Designing a nanobody against an Aeromicrobium MerR family regulator

An arginine stands out at this site on the MerR family transcriptional regulator from Aeromicrobium. It projects from a helix between two aspartates, beside a hydrophobic patch and a proline-rich tail. All structures and binding effects described here are computed, and none has been measured.

Target sequence, possibly a single domain: MADPHEAAEAEPTPGEGLTWGVSAAADQLGVATSTLRTWDRRYDVGPAFRTTGGHRRYSAADIDRVRRMADLIDAGATPESAARVVLDAVPPVE

Starting nanobody: QVQLVESGGGLVQPGRSLRLSCAASGYTLSNADVAWYRQAPGKQRELVASIFSGGGTFYADSVKGRFTISRDNGKNTVYLQMNSLKPEDTAVYYCNVWGPNYWGQGTQVTVSS

The two are predicted to dock like this:
Amino acid sequence: MADPHEAAEAEPTPGEGLTWGVSAAADQLGVATSTLRTWDRRYDVGPAFRTTGGHRRYSAADIDRVRRMADLIDAGATPESAARVVLDAVPPVE
Amino acid sequence: QVQLVESGGGLVQPGRSLRLSCAASGYTLSNADVAWYRQAPGKQRELVASIFSGGGTFYADSVKGRFTISRDNGKNTVYLQMNSLKPEDTAVYYCNVWGPNYWGQGTQVTVSS
């Protein structure tokens, strides 16, 4: 929790609230950016949105899903099983 | 308004048992993924156990075999049965609904001689 970038680089989206780029999301979650990209690419655990330039934008809900994956792994789950669990969860109701 | 209310915490001696409850109002838990987390003094909040909408469960390695999560849909309540309690189980325990990310206020569990 001592990461100096924890609250950095949030950007609003029209009508949906704040989103974060991969670096800001990684800082907030305490994981490497390469970990977030690998989870997205390998396990489909990543953001629903990308910018026009193709950059990943994590919503608060996306960050929560990734945090759940990290929580499961920290508690003893394998990355593969953690991913299956968080992808089976019903998306947040808006 | 959605509320999650934890109860059942307290001060107990090592080796004893406690049963925590998480009762929901304004939200139906029967098809929800519900988790118990805990936060001990000086530590980060950690996942303890989860019960999923399909009935599956997950337990952290630190509590496996001692804690049991269950759901009573008739009472819209999720329970955490904690047996063989140890001083290292001392923490504030929080109920959380995954997805919408609702949290309760927490209930203190203290295991001490």

Numbering runs sequentially along each chain, without an antibody scheme, and every change is in the binder. At the start, the target's arginine, R68, hydrogen bonds to binder framework residue Y37 and to N96 and N101 in CDR3, while W98 lies against it. Binder L47, F52 and F58 cover nearby target side chains, including L72, A75 and V85.

Trial 1 makes D33T in CDR1 and S53N in CDR2, and is predicted to stabilize the complex greatly. The old aspartate grazes target A89 and V90, the threonine grazes only A89, and position 53 has no stable contact either way. Removing a charge beside nonpolar residues may help, but the binder also shifts, and these contacts do not explain the gain. This design becomes the current lead.

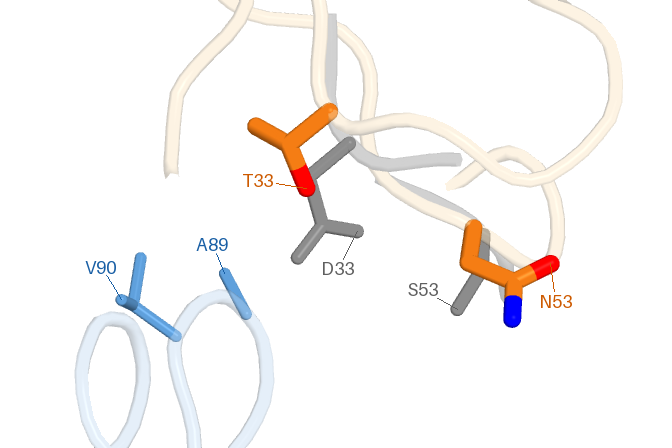
D33T and S53N near target A89 and V90, with old side chains gray, new ones orange and target residues blue. Each close-up shows one of several predicted models, with close polar atoms joined by dashes; the discussion ignores those that don't recur across predictions.

Trial 2 combines F58Y in CDR2 with W98Q in CDR3, and strong destabilization is predicted. In the lead, F58 rests on target L72, A75 and A77, and W98 on R68, L72, A89 and V90. The variant cannot be placed reliably. Both changes add polarity against a largely nonpolar surface, so either could be responsible.

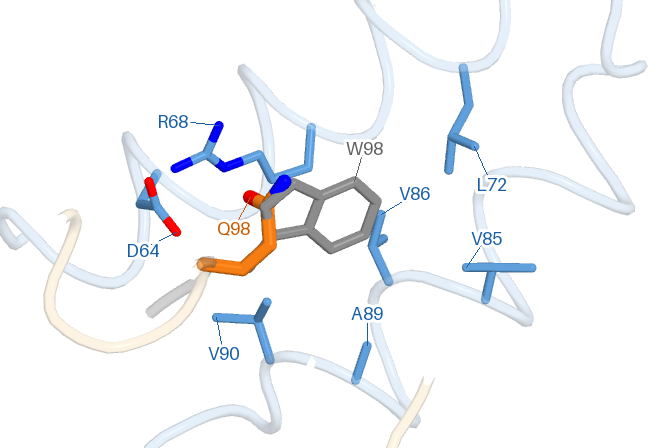
W98Q overlaid on the earlier pose, with target R68, L72, A89 and V90.

Trial 3 pairs T33V with F58Y and is predicted to destabilize the complex severely. Its binding geometry is again uncertain. Valine removes a hydroxyl from a residue that only brushes target A89, while tyrosine adds one to the ring covering L72, A75 and A77. The recurring F58Y is a suspect, though it is not tested alone.

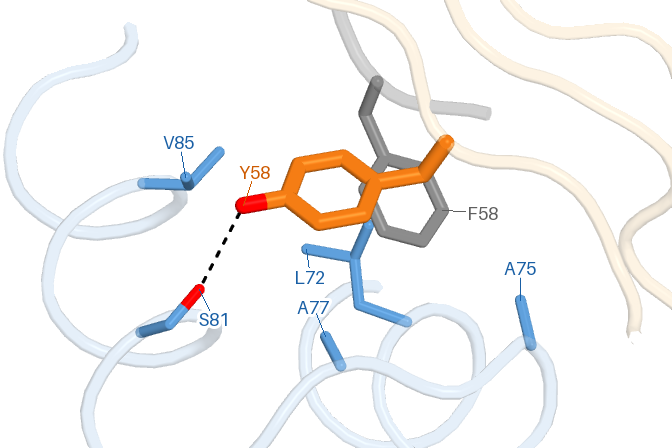
F58Y beside target L72, A75 and A77.

In trial 4, T33D and the CDR3 change G99V give a much less stable predicted complex. The restored aspartate presses against target A89. Position 99 trades glycine's backbone hydrogen bond to target D64 for valine packing on V90 and P91. That packing looks chemically reasonable, so the charge against alanine may be the cost.

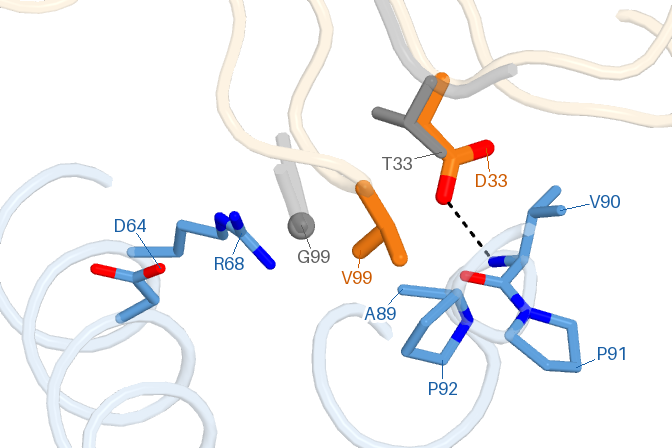
G99V and T33D with target D64, A89, V90 and P91.

Trial 5 changes two CDR2 residues, F52Y and F58M, and is predicted to destabilize the complex. Y52 keeps target V85 but exchanges A89 for P91. M58 holds L72 and A75 and loses A77, suggesting that a flexible chain covers this patch less well than a flat ring.

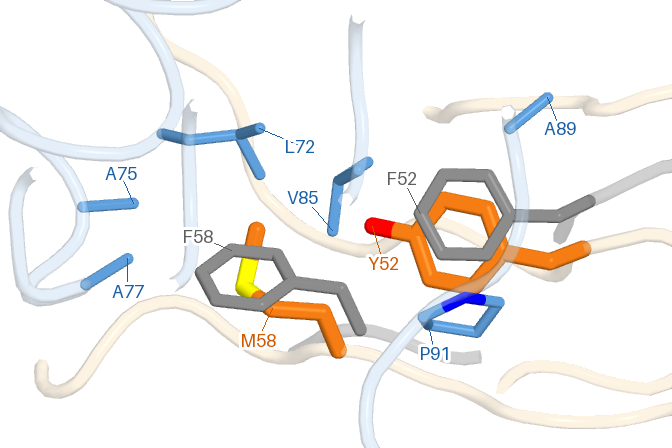
F52Y and F58M with target L72, A75, A77, V85, A89 and P91.

For trial 6, F58I with G99R, the prediction is a large loss of stability. No dependable pose emerges. Isoleucine replaces the ring over target L72, A75 and A77, and a long cation replaces the glycine bonded to D64. Either poorer shape matching or crowding could account for it.

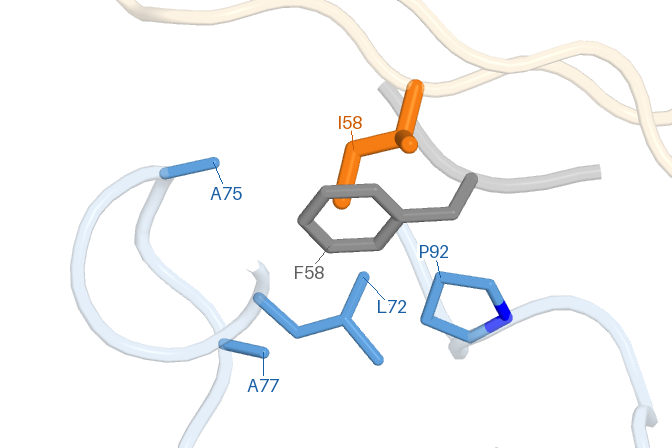
F58I with target L72, A75, A77 and P92.

Trial 7 puts V97E and W98Y into CDR3, which is predicted to destabilize the complex sharply. V97 only skims target R68 in the lead, and although glutamate could in principle pair with it, the variant has no trustworthy placement. Tyrosine also offers less surface than the tryptophan spanning R68, L72, A89 and V90.

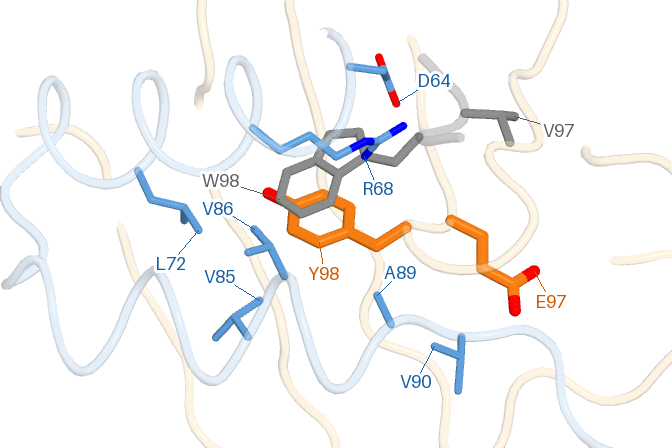
W98Y and V97E near target R68, L72, A89 and V90.

With N53R and G54R in CDR2, trial 8 leaves predicted stability about the same. Neither original residue has a persistent contact. R53 now hydrogen bonds to the target's D88 backbone and leans on P91, R54 forms a salt bridge with D88, and binder T33 bonds to the A89 backbone. Desolvating and ordering two arginines may cancel the benefit. The lead stays as it is.

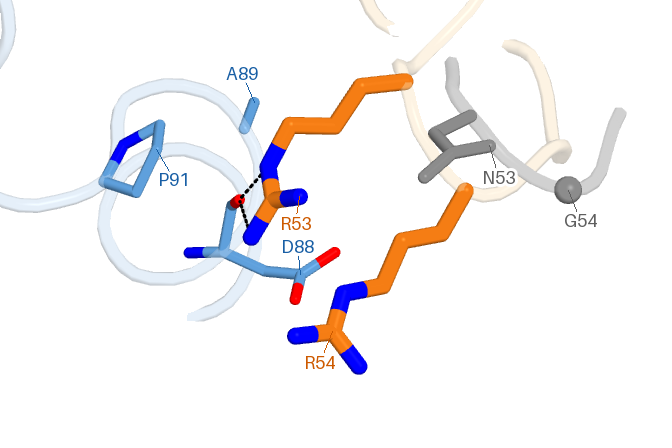
N53R and G54R with target D88, A89 and P91.

Trial 9 joins Y27P in CDR1 with G99V and is predicted to stabilize the complex. Where Y27 has no lasting contact, proline settles against target P92. V99 gives up the bond to D64 and lightly touches the tail from A89 to P92. The binder repositions, adding contacts from F58 to target G76, W98 to V86 and N101 to D64. Since G99V also appears in trial 4, its effect may depend on its partner. Both changes join the current lead.

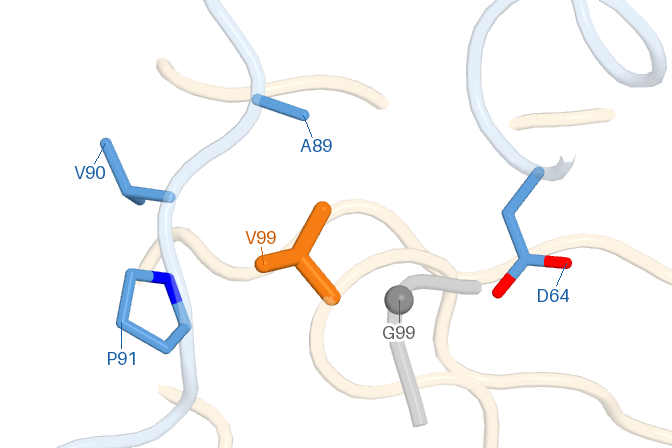
G99V with target D64, A89, V90 and P91.

A32M in CDR1 and P100V in CDR3, trial 10, are predicted to destabilize the complex considerably. Methionine meets target P92 just as alanine does. V100 loses proline's light touch on P91 and P92, and binder N101 stops packing against D64. The proline may help hold CDR3 in shape.

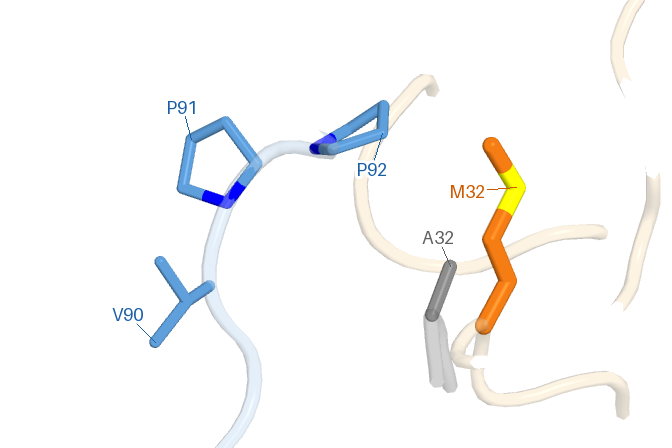
A32M beside target V90, P91 and P92.

Trial 11 tries P27A and T33I, both in CDR1, and predicted stability falls steeply. A27 lets go of target P92, while I33 sits more firmly on A89 than threonine does. The F58 contact with target G76 and the W98 contact with V86 vanish too, so tighter local packing apparently cannot make up for the wider losses.

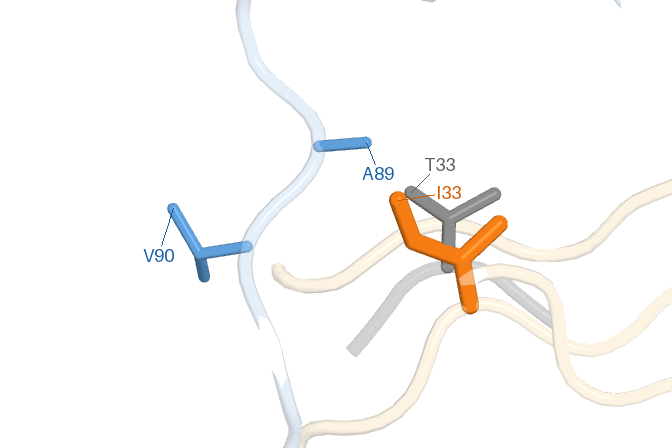
T33I with target A89 and V90.

Trial 12 brings L29V in CDR1 together with F58W and is predicted to destabilize the complex heavily. V29 sits closer against target P92 than leucine does. W58 retains L72, A75 and A77 but loses G76. The larger ring may fit less snugly, though so small a contact difference hardly explains the drop.

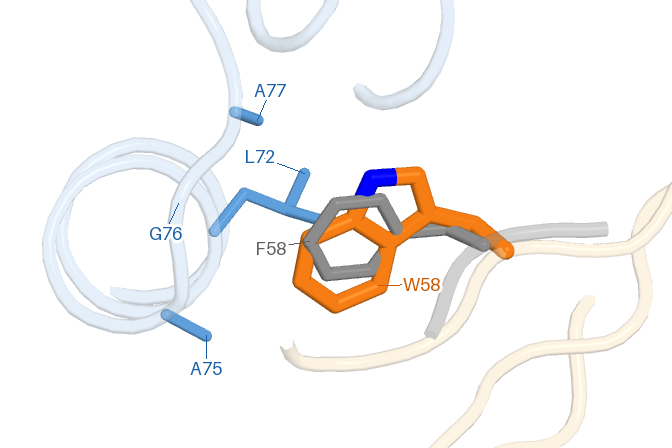
F58W over target L72, A75, G76 and A77.

In trial 13, P27Y and P100K, the prediction is major destabilization. Both prolines touch the target's tail, and neither replacement keeps a regular contact. The binder moves, and F58, W98 and N101 lose their packing on target G76, V86 and D64, respectively. Looser loops are a plausible cause.

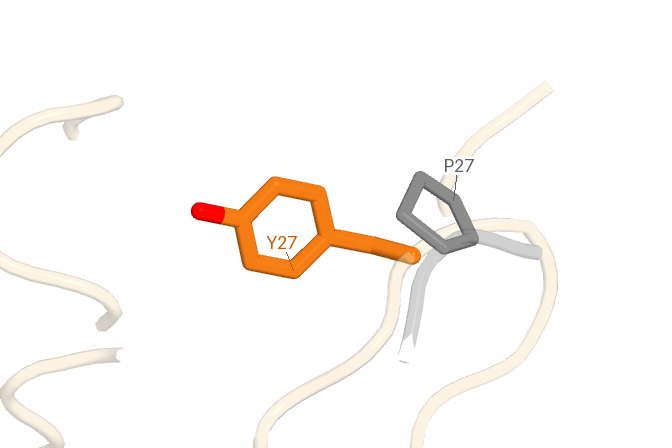
P27Y, with the old binder overlaid on the new pose and no target residue close enough to draw.

Trial 14, T28I in CDR1 with F52L, is predicted to destabilize the complex. Position 28 swaps a backbone-to-backbone hydrogen bond with target V93 for packing on P92. Leucine scarcely reaches V85, which phenylalanine covers, and F58 loses G76. The new hydrophobic contact seems too little compensation.

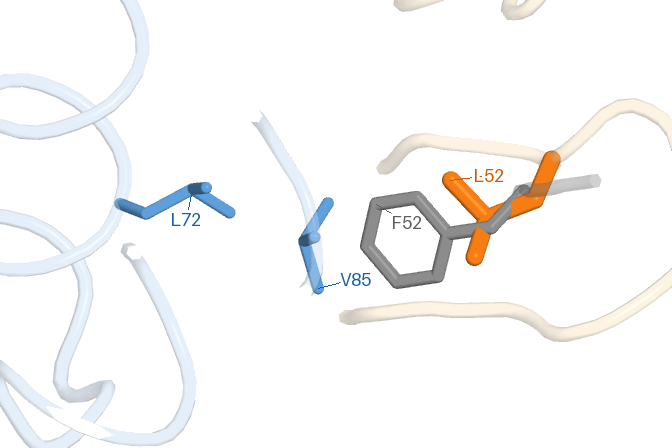
F52L with target L72 and V85.

F58I and V97A make up trial 15, for which the modelled complex is far less stable. I58 keeps target L72 and A77 but loses A75 and G76, and binder D61 loses its backbone bond to A75. A97 leaves P92, where valine now packs, and merely grazes R68. F52 gains L72, but the smaller side chains appear to leave the interface underfilled.

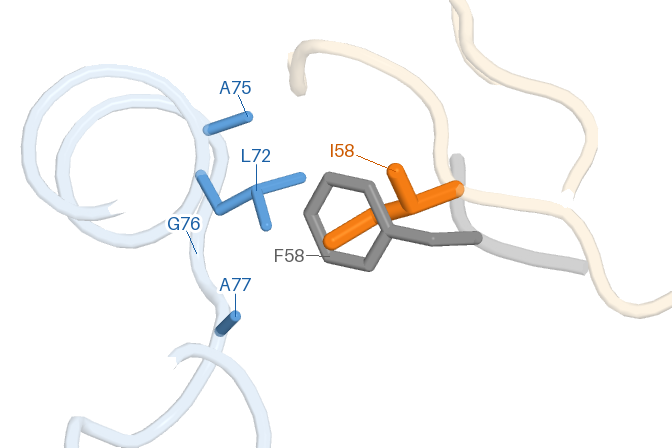
F58I against target L72, A75, G76 and A77.

Trial 16 couples L29Y with F58I and is predicted to destabilize the complex substantially. Y29 loses leucine's faint contact with target P92, although binder P100 now packs there. I58 again misses A75 and G76, supporting the idea that a branched chain cannot reproduce the phenyl ring's flat coverage.

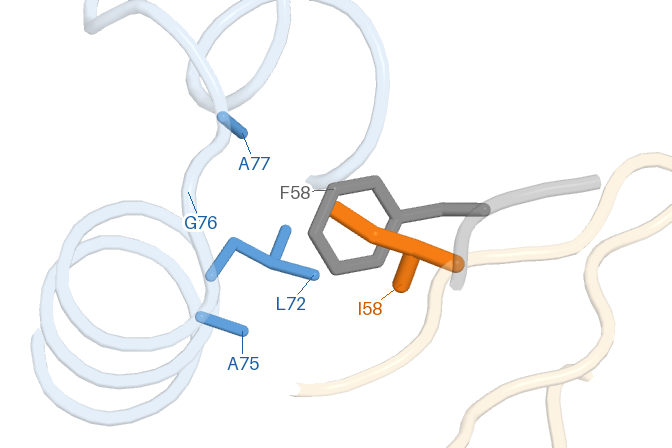
F58I beside target L72, A75, G76 and A77.

Trial 17 introduces N96D and V99S in CDR3, and a large destabilization is predicted. The hydrogen bond from position 96 to target R68 becomes a salt bridge. Serine keeps only light contact with P91 and P92, losing A89 and V90, and binder T28 gains packing on V93. Binder N101 no longer packs on D64. The new charge may be costly near the target's aspartates, but its effect cannot be separated from the loss of valine.

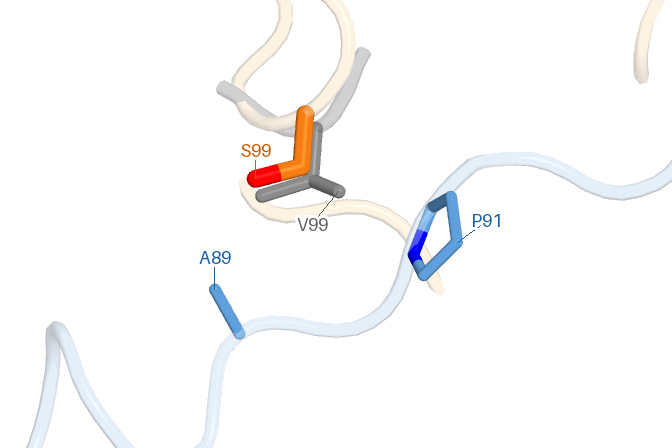
V99S near target A89 and P91.

Together, P27Y and T33E in trial 18 are predicted to destabilize the complex. Y27 loses target P92, while E33 leaves the edge of A89 and V90 for a salt bridge with R68. In the shifted pose, F52 and F58 pick up tail prolines, but F58 loses G76 and W98 loses L72 and V85. The ion pair seems to come at the expense of central packing.

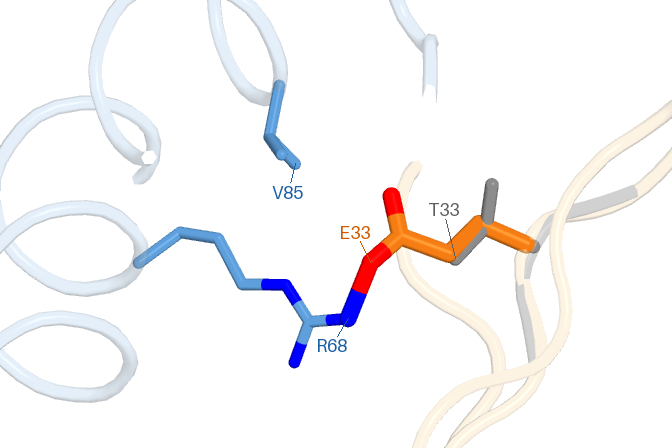
T33E with target R68 and V85, the old binder overlaid on the new pose.

Trial 19 makes L29F and N101Q, and the predicted complex is less stable. F29 loses the light contact with target P92. N101 hydrogen bonds to both D64 and R68, whereas glutamine only brushes them, suggesting that an extra methylene puts the amide out of position.

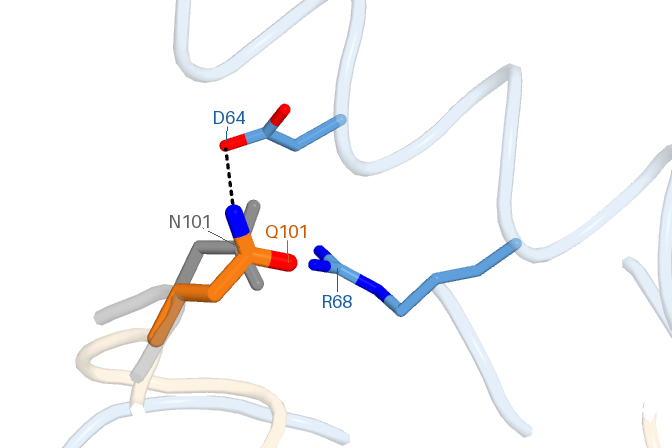
N101Q with target D64 and R68.

The best design overall comes from trial 9 and carries Y27P, D33T, S53N and G99V. Its modelled interface is confident, and it is predicted to form a far more stable complex than the starting nanobody.

Final sequence: QVQLVESGGGLVQPGRSLRLSCAASGPTLSNATVAWYRQAPGKQRELVASIFNGGGTFYADSVKGRFTISRDNGKNTVYLQMNSLKPEDTAVYYCNVWVPNYWGQGTQVTVSS

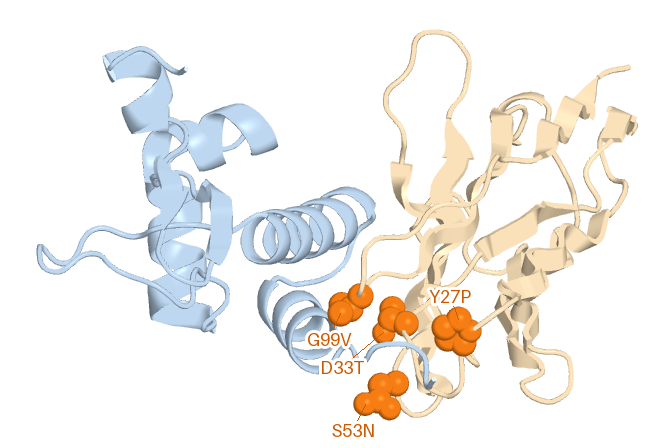
The whole final complex, with the target pale blue, the binder pale orange and side chains that differ from the start as orange spheres.

Because the changes come in pairs, the preferences at individual positions are inferences. At the hydrophobic center, the predictions favor binder F58 over target L72 and A75 through A77, F52 on V85, and W98 across R68, L72, V85 and V86. The framework adds L47 packing, a Y37 hydrogen bond to target D71, and a D61 backbone bond to A75. Around target R68 and D64, they favor short, neutral amides at binder positions 96 and 101.

Along the target's tail, the favored design uses compact side chains: P27, A32 and V97 on P92, with T33, V99 and P100 nearby. Its T28 bonds to the backbone of target V93, and N53 to that of D88. The predictions argue against resizing the central aromatics or making them more polar, replacing the loop prolines, and adding charges just to make salt bridges, which bring no net gain in any variant that forms one.